# Mutating a minibinder against ribonuclease VapC

A tryptophan, with its broad, flat ring, stands out at the binding site of our target, ribonuclease VapC from Prosthecobacter. The binder is an 88-residue helical miniprotein. All structures and effects here come from computer prediction, and real binding may differ.

Target sequence (possibly one domain of the protein): MVLADTNVWVDFLKGKNSDQRLGQMLWAGEIVTHWIVIGELAVGGLANRGQFLSDLRELERVEAATERESLVLIENRKLYGRGIRWNDVQLLASCLIHHVPLWTHDRRLHDAAMELGCAWQG

Starting binder: MFEEIEELERRLEELLERAEDNDDDDEEGKKFKKLLKNLKLFVGLFYTRLKYQGEKGPEDRFEETVEMAFEALIDYLEKNEDDREKAE

That tryptophan is the target's W27. The starting binder meets it with helices 2 and 3, and helix 2 continues across the target's L26, F12, L13 and F52 to N48. Every mutation is in the binder, and each mutant is built from and compared with the template, the best design so far.

## 1. E9W, L41F and E59H

Do E9W, L41F and E59H give better predicted affinity than the template has?

Result: No, predicted affinity is poorer. In the template, binder E9 on helix 1 hydrogen-bonds to target Q51, binder L41 on helix 2 rests against target D55 and L59, and binder E59 lies in a loop without lasting contact. The mutant cannot be placed reliably. Losing the bond or crowding in a ring could be responsible.

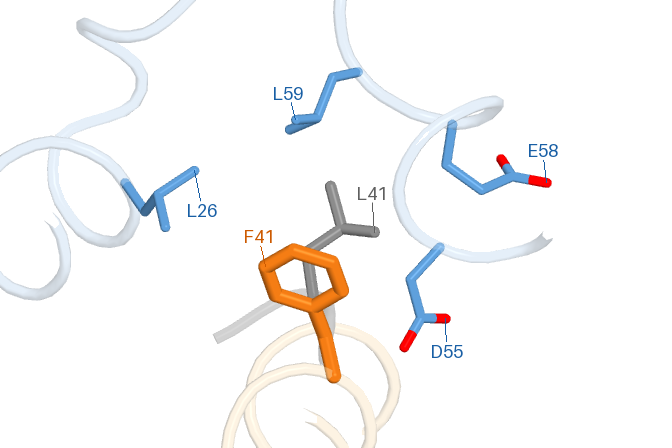
L41F beside target L26, D55, E58 and L59, with the old side chain gray, the new one orange and target residues blue. Here and below, any dashes link polar atoms that lie close in one sampled model; the text goes by what most predictions agree on, which may be fewer bonds.

## 2. K51M

Does K51M leave the target more firmly bound in the model?

Result: No, less firmly in the model. Binder K51 on helix 2 lies against target N48, and with methionine the docking becomes uncertain. Methionine keeps much of lysine's length but lacks its charged tip, which suggests that this polar spot prefers a polar partner.

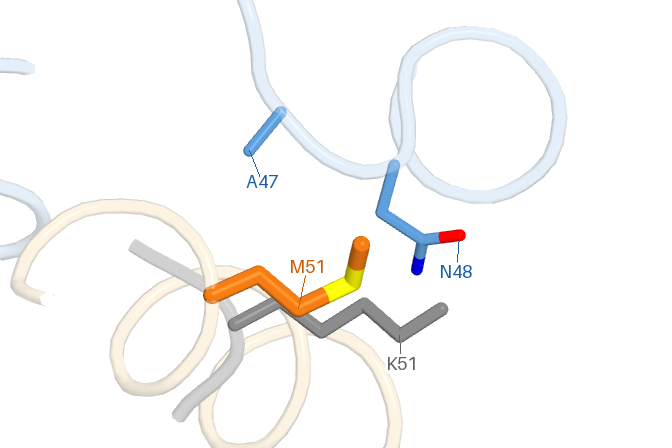
K51M with target A47 and N48.

## 3. K51E, Q53E and E59L

Should we expect K51E, Q53E and E59L to boost binding?

Result: No, expect a decline. Binder K51, next to target N48, reverses its charge, and binder Q53, which grazes target L13, K14 and G15, turns acidic. The loop mutation removes a charge with no steady partner. No dependable complex emerges, and the extra acid on helix 2 is one possible cause.

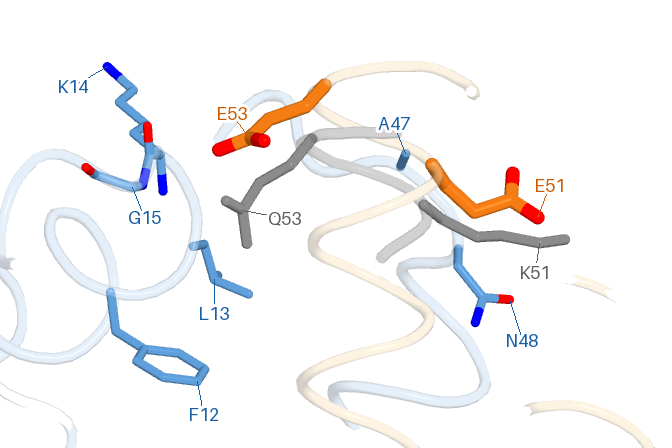
Q53E and K51E near target F12, L13, K14, G15, A47 and N48.

## 4. F70A

Should F70A be a priority when choosing binders to make?

Result: There is no particular reason, as predicted binding is about unchanged. Neither phenylalanine nor alanine at this helix 3 position keeps in touch with the target, so the ring seems dispensable here. The template stays.

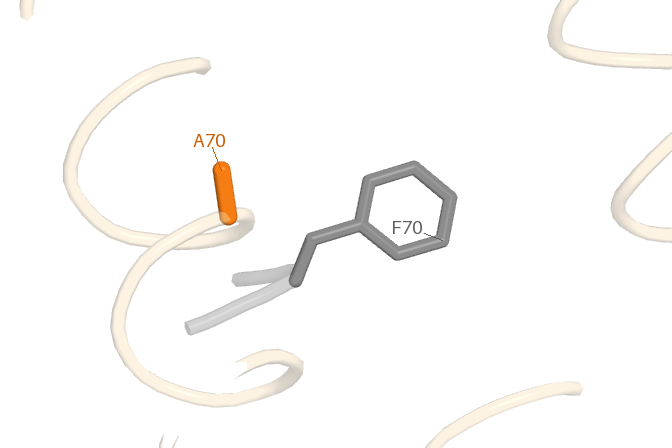
F70A, with no target residue near enough to draw.

## 5. K40T, G44S and A69K

Is predicted binding preserved with K40T, G44S and A69K?

Result: It is preserved and improved in the model. Binder G44 on helix 2 only brushes target Q51 and D55, whereas serine's hydroxyl hydrogen-bonds to both. Binder position 40 makes no steady contact either way, and helix 3 loosens at target W27, which K69 merely skims and A72 leaves. The serine is a plausible source of the gain, though it is not tested alone. This mutant becomes the template.

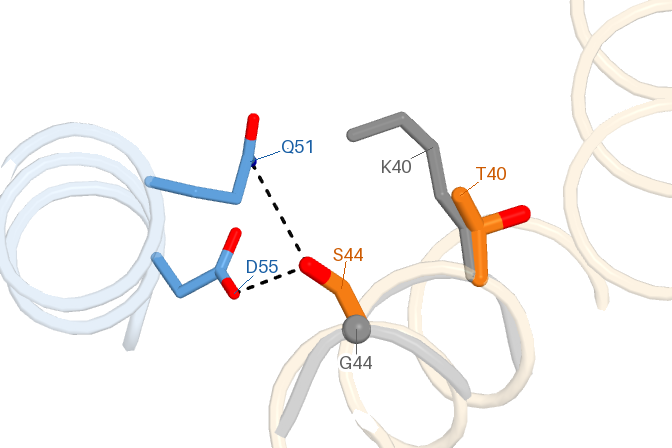
G44S and K40T with target Q51 and D55.

## 6. L41V, K56R and F70Y

For predicted binding, is the mutant with L41V, K56R and F70Y an upgrade or a downgrade?

Result: A predicted downgrade. In this template, binder L41 touches target D55 and E58, binder F70 now reaches target W27, and binder K56 is a loop residue with no steady partner. The mutant's position is unresolved. Valine is shorter than leucine and less suited to helices, but tyrosine's added hydroxyl could also matter.

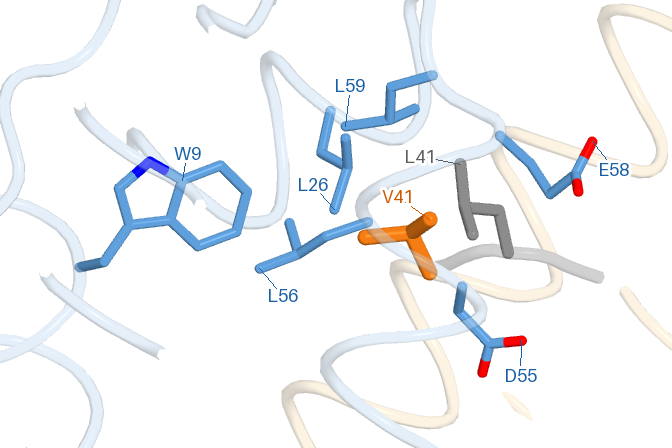
L41V facing target W9, L26, D55, L56, E58 and L59.

## 7. R49Y

Does R49Y give the binder better predicted affinity?

Result: No, predicted affinity is far poorer. Binder R49 on helix 2 lies along target F12, L13 and D19, hydrogen-bonding to the F12 backbone and forming a salt bridge with D19. With tyrosine, the model finds no convincing fit. A rigid, neutral ring probably cannot replace a flexible chain with a charged tip.

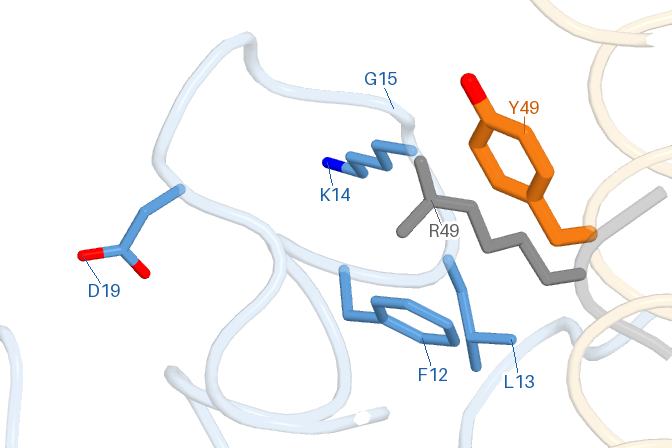
R49Y beside target F12, L13, K14, G15 and D19.

## 8. L41K

Is the target predicted to be held more firmly with L41K?

Result: No, much less firmly in the prediction. Binder L41 touches the acidic target residues D55 and E58, so lysine looks like a natural partner, yet the mutant has no reliable placement. Target leucines lie nearby too, and the position probably needs a nonpolar side chain. The earlier mutants with phenylalanine and valine hint that shape also counts.

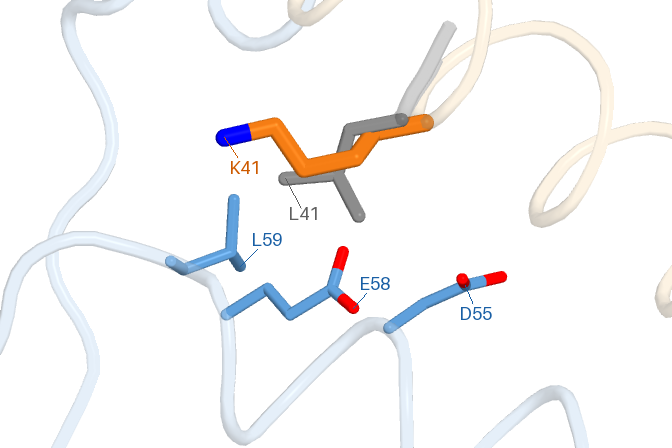
L41K with target D55, E58 and L59.

## 9. L41M, L45A and L73T

Should we expect a boost in binding from L41M, L45A and L73T?

Result: No, expect little change. The binder shifts, and its M41 reaches target W9, F52, L56 and L59 while still touching D55. Binder L45 covers target W9, L26, F52 and D55 in the template, but alanine meets only F12. On helix 3, binder T73 keeps leucine's contact with target W27. The flexible methionine may make up for what alanine gives away. The template stays.

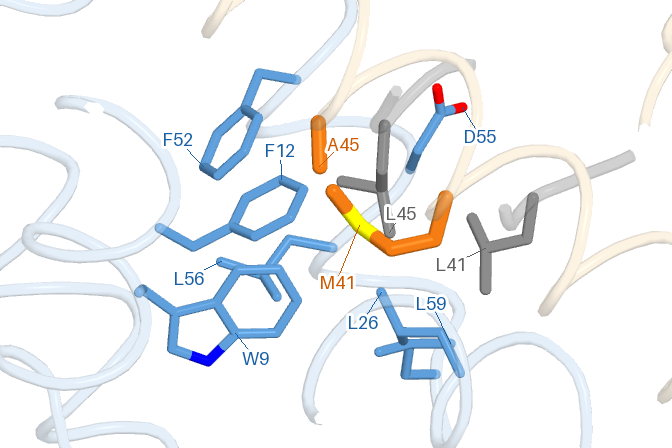
L41M and L45A among target W9, F12, L26, F52, D55, L56 and L59.

## 10. L39R

Does L39R deserve priority among the binders to make?

Result: Yes, predicted binding rises greatly. Binder L39 on helix 2 leans on target W27. Arginine keeps that contact and adds a hydrogen bond to the W27 backbone. Binder N38 also gains a bond to the target L26 backbone, and binder F46 settles against target F12 and G23. Arginine's long, positive side chain often pairs well with tryptophan, and here it seems to seat the whole helix better. This mutant becomes the template.

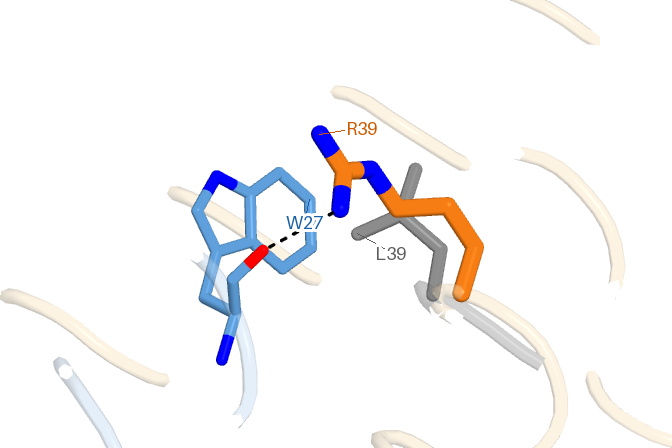
L39R beside target W27.

## 11. L73Q

Is binding preserved in the model of the L73Q mutant?

Result: No, predicted binding is greatly reduced. Binder position 73 still touches target W27, but the new contacts of binder N38 and F46 disappear, although others form, including binder F70 with target W27. Glutamine may disturb how helix 2 sits. Polarity alone is a doubtful explanation, since threonine is tolerated here in mutant 9.

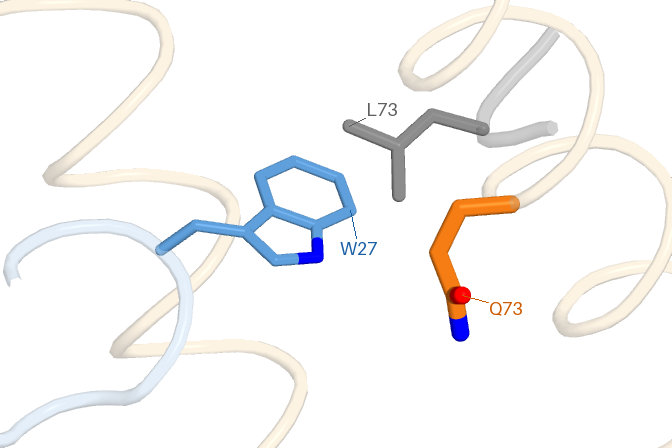
L73Q beside target W27.

## 12. E20R, K34R and Y52M

Do E20R, K34R and Y52M upgrade or downgrade predicted binding?

Result: They are a predicted upgrade. On helix 2, binder R34 reaches target M1 and E60, where lysine has no steady partner. Binder M52 keeps tyrosine's contacts with target L13 and A47 but lets go of K14, and binder R20 on helix 1 makes no lasting contact. Binder L35 now meets target A28, while binder N38 trades its bond to the target L26 backbone for close contact with L26 and G29. The longer interface may explain the gain, though no single mutation can be credited. This mutant becomes the template.

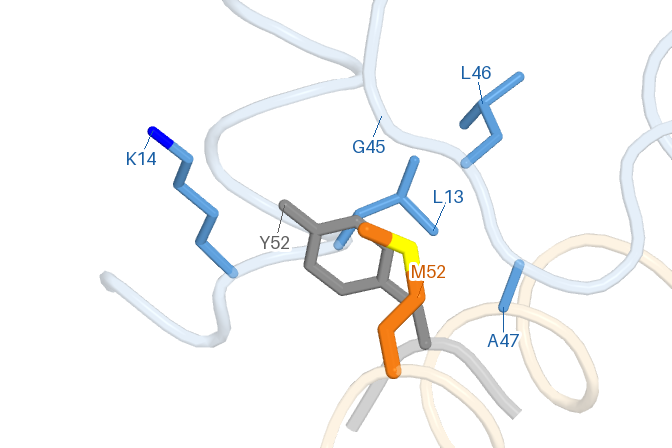
Y52M near target L13, K14, G45, L46 and A47.

## 13. E9R

Does E9R improve on the template's predicted affinity?

Result: No, predicted affinity is poorer. Binder E9 has no steady contact in this template, whereas arginine touches target Q51 and forms a salt bridge with D55. However, binder F46, K51 and A72 lose their contacts with target F12, N48 and W27, respectively. The new charge pairing may pull the binder away from a better fit.

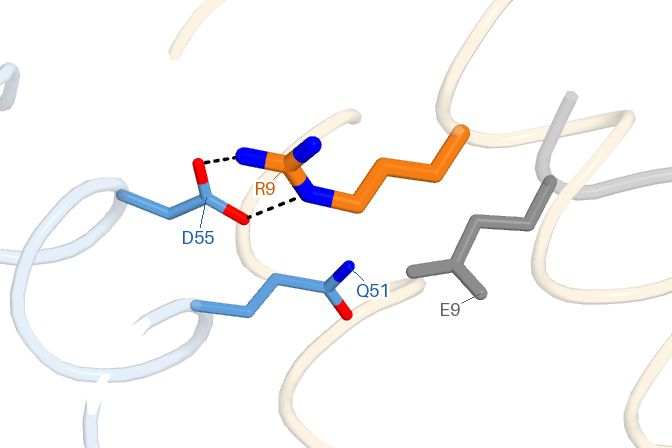
E9R with target Q51 and D55, the old binder overlaid on the new pose.

## 14. D26S, K51M and G57P

Do D26S, K51M and G57P make the modelled grip on the target firmer?

Result: No, the modelled grip is much weaker. Binder K51 here hydrogen-bonds to target N48, while methionine can only rest against N48 and A47. Binder R49 also loses its bond to the target F12 backbone. The result agrees with mutant 2, although the two loop mutations, which make no steady target contact, could contribute by altering the fold.

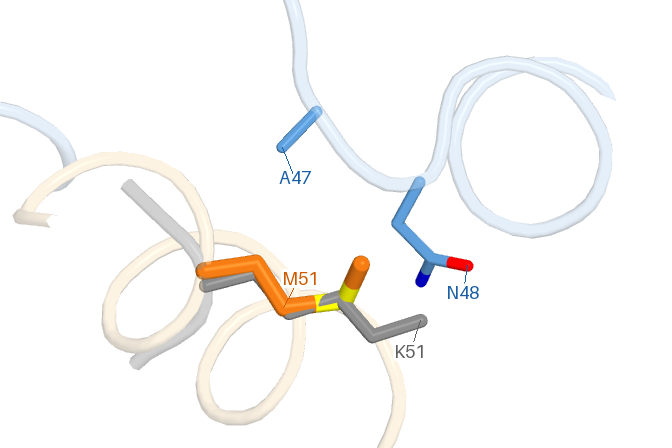
K51M next to target A47 and N48.

## 15. R39Q

Should we expect R39Q to boost binding?

Result: No, expect a steep decline. Like arginine, binder Q39 touches target W27 and hydrogen-bonds to its backbone. Farther along, binder K51 loses close contact with target N48. The local contacts do not explain so large a fall, but with both leucine and glutamine faring worse, arginine's charge or reach probably matters.

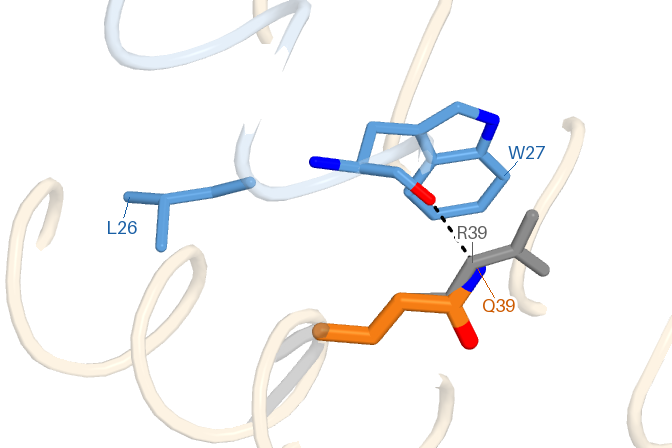
R39Q with target L26 and W27.

## 16. F46W, R49M and L73I

Should the mutant with F46W, R49M and L73I be a priority to make?

Result: No, predicted binding falls sharply. In the template, binder F46 and R49 both lie against target F12, and binder L73 just grazes target W27. The mutant cannot be docked with confidence. Methionine cannot make arginine's side-chain bond to the target F12 backbone, and tryptophan may be too bulky, but the effects cannot be separated.

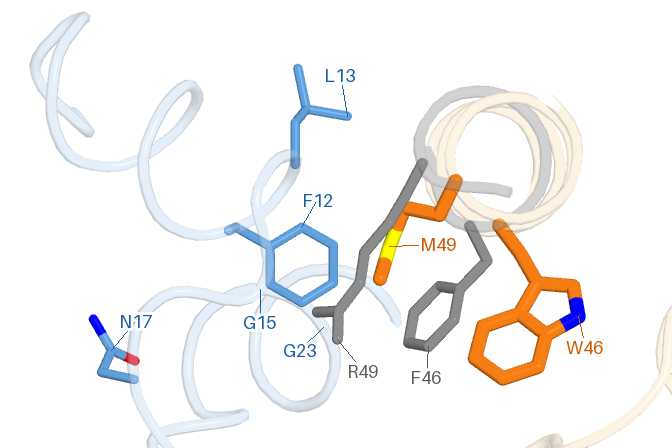
R49M and F46W near target F12, L13, G15, N17 and G23.

## 17. F42P

Is predicted binding preserved with F42P?

Result: No, it is greatly reduced in the prediction. Binder F42, midway along helix 2, covers target G23, L26 and W27. With proline, no trustworthy complex appears. Proline removes the ring and cannot donate a backbone hydrogen bond, so it probably damages both the contact and the helix.

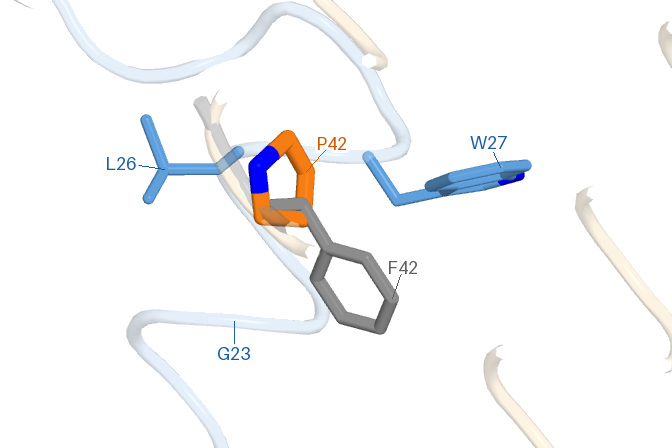
F42P facing target G23, L26 and W27.

## 18. E13K, N38H and F42L

Are E13K, N38H and F42L an upgrade or a downgrade for predicted binding?

Result: A predicted downgrade. On helix 1, binder K13 gains a hydrogen bond to target Q51 and a salt bridge with D55. Binder H38 keeps asparagine's bond to the target I31 backbone. Binder L42, however, touches only target L26, giving up G23 and W27, and binder F46 and K51 slip from target F12 and N48. The missing ring is a likely cause, though it is not isolated.

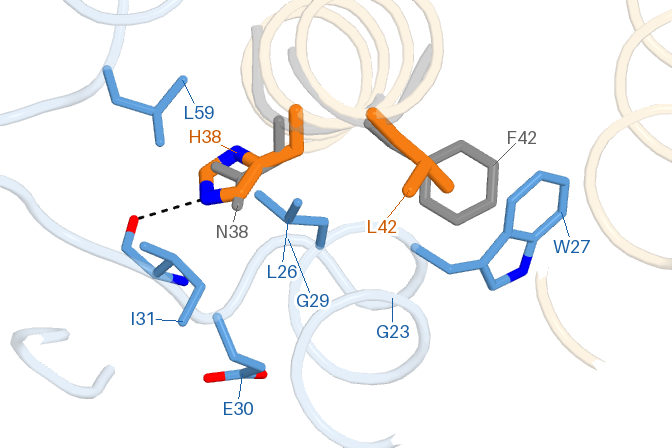
N38H and F42L among target G23, L26, W27, G29, E30, I31 and L59.

## What this target wants

The best design is mutant 12, which carries E20R, K34R, L39R, K40T, G44S, Y52M and A69K. It is predicted to bind far better than the starting binder, with a confidently modelled interface.

Final binder: MFEEIEELERRLEELLERARDNDDDDEEGKKFKRLLKNRTLFVSLFYTRLKMQGEKGPEDRFEETVEMKFEALIDYLEKNEDDREKAE

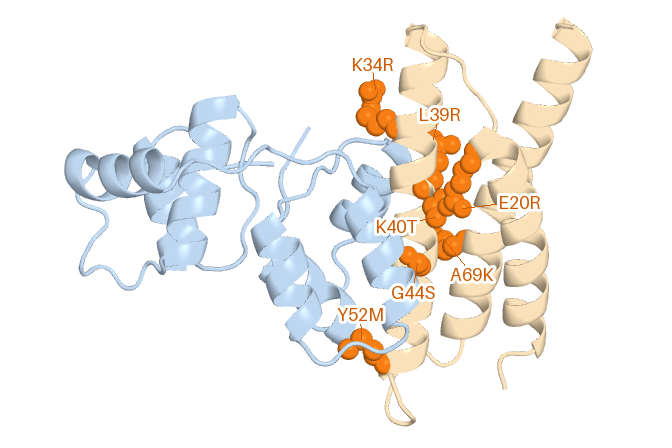
The final complex, with the target pale blue, the binder pale orange and the side chains that differ from the start as orange spheres.

The predictions favor an unbroken helix 2 with a nonpolar middle. Binder L41 and L45 cover the patch around target W9 and F52, binder F42 spans target G23, L26 and W27, and binder F46 meets target F12.

Around that core, they favor specific polar partners: arginine at binder position 39 for target W27, arginine at 49 for the target F12 backbone, and lysine at 51 for target N48. Binder S44 beside target D55, R34 beside target E60 and M52 beside target L13 also belong to improved designs, though none is tested alone.

The predictions argue against lysine at binder position 41, proline at 42, glutamine at 39 or 73, tyrosine at 49 and methionine at 51. Both mutants that reach target D55 with a positive residue from helix 1 also fare worse, so a new salt bridge is best judged together with the contacts lost elsewhere.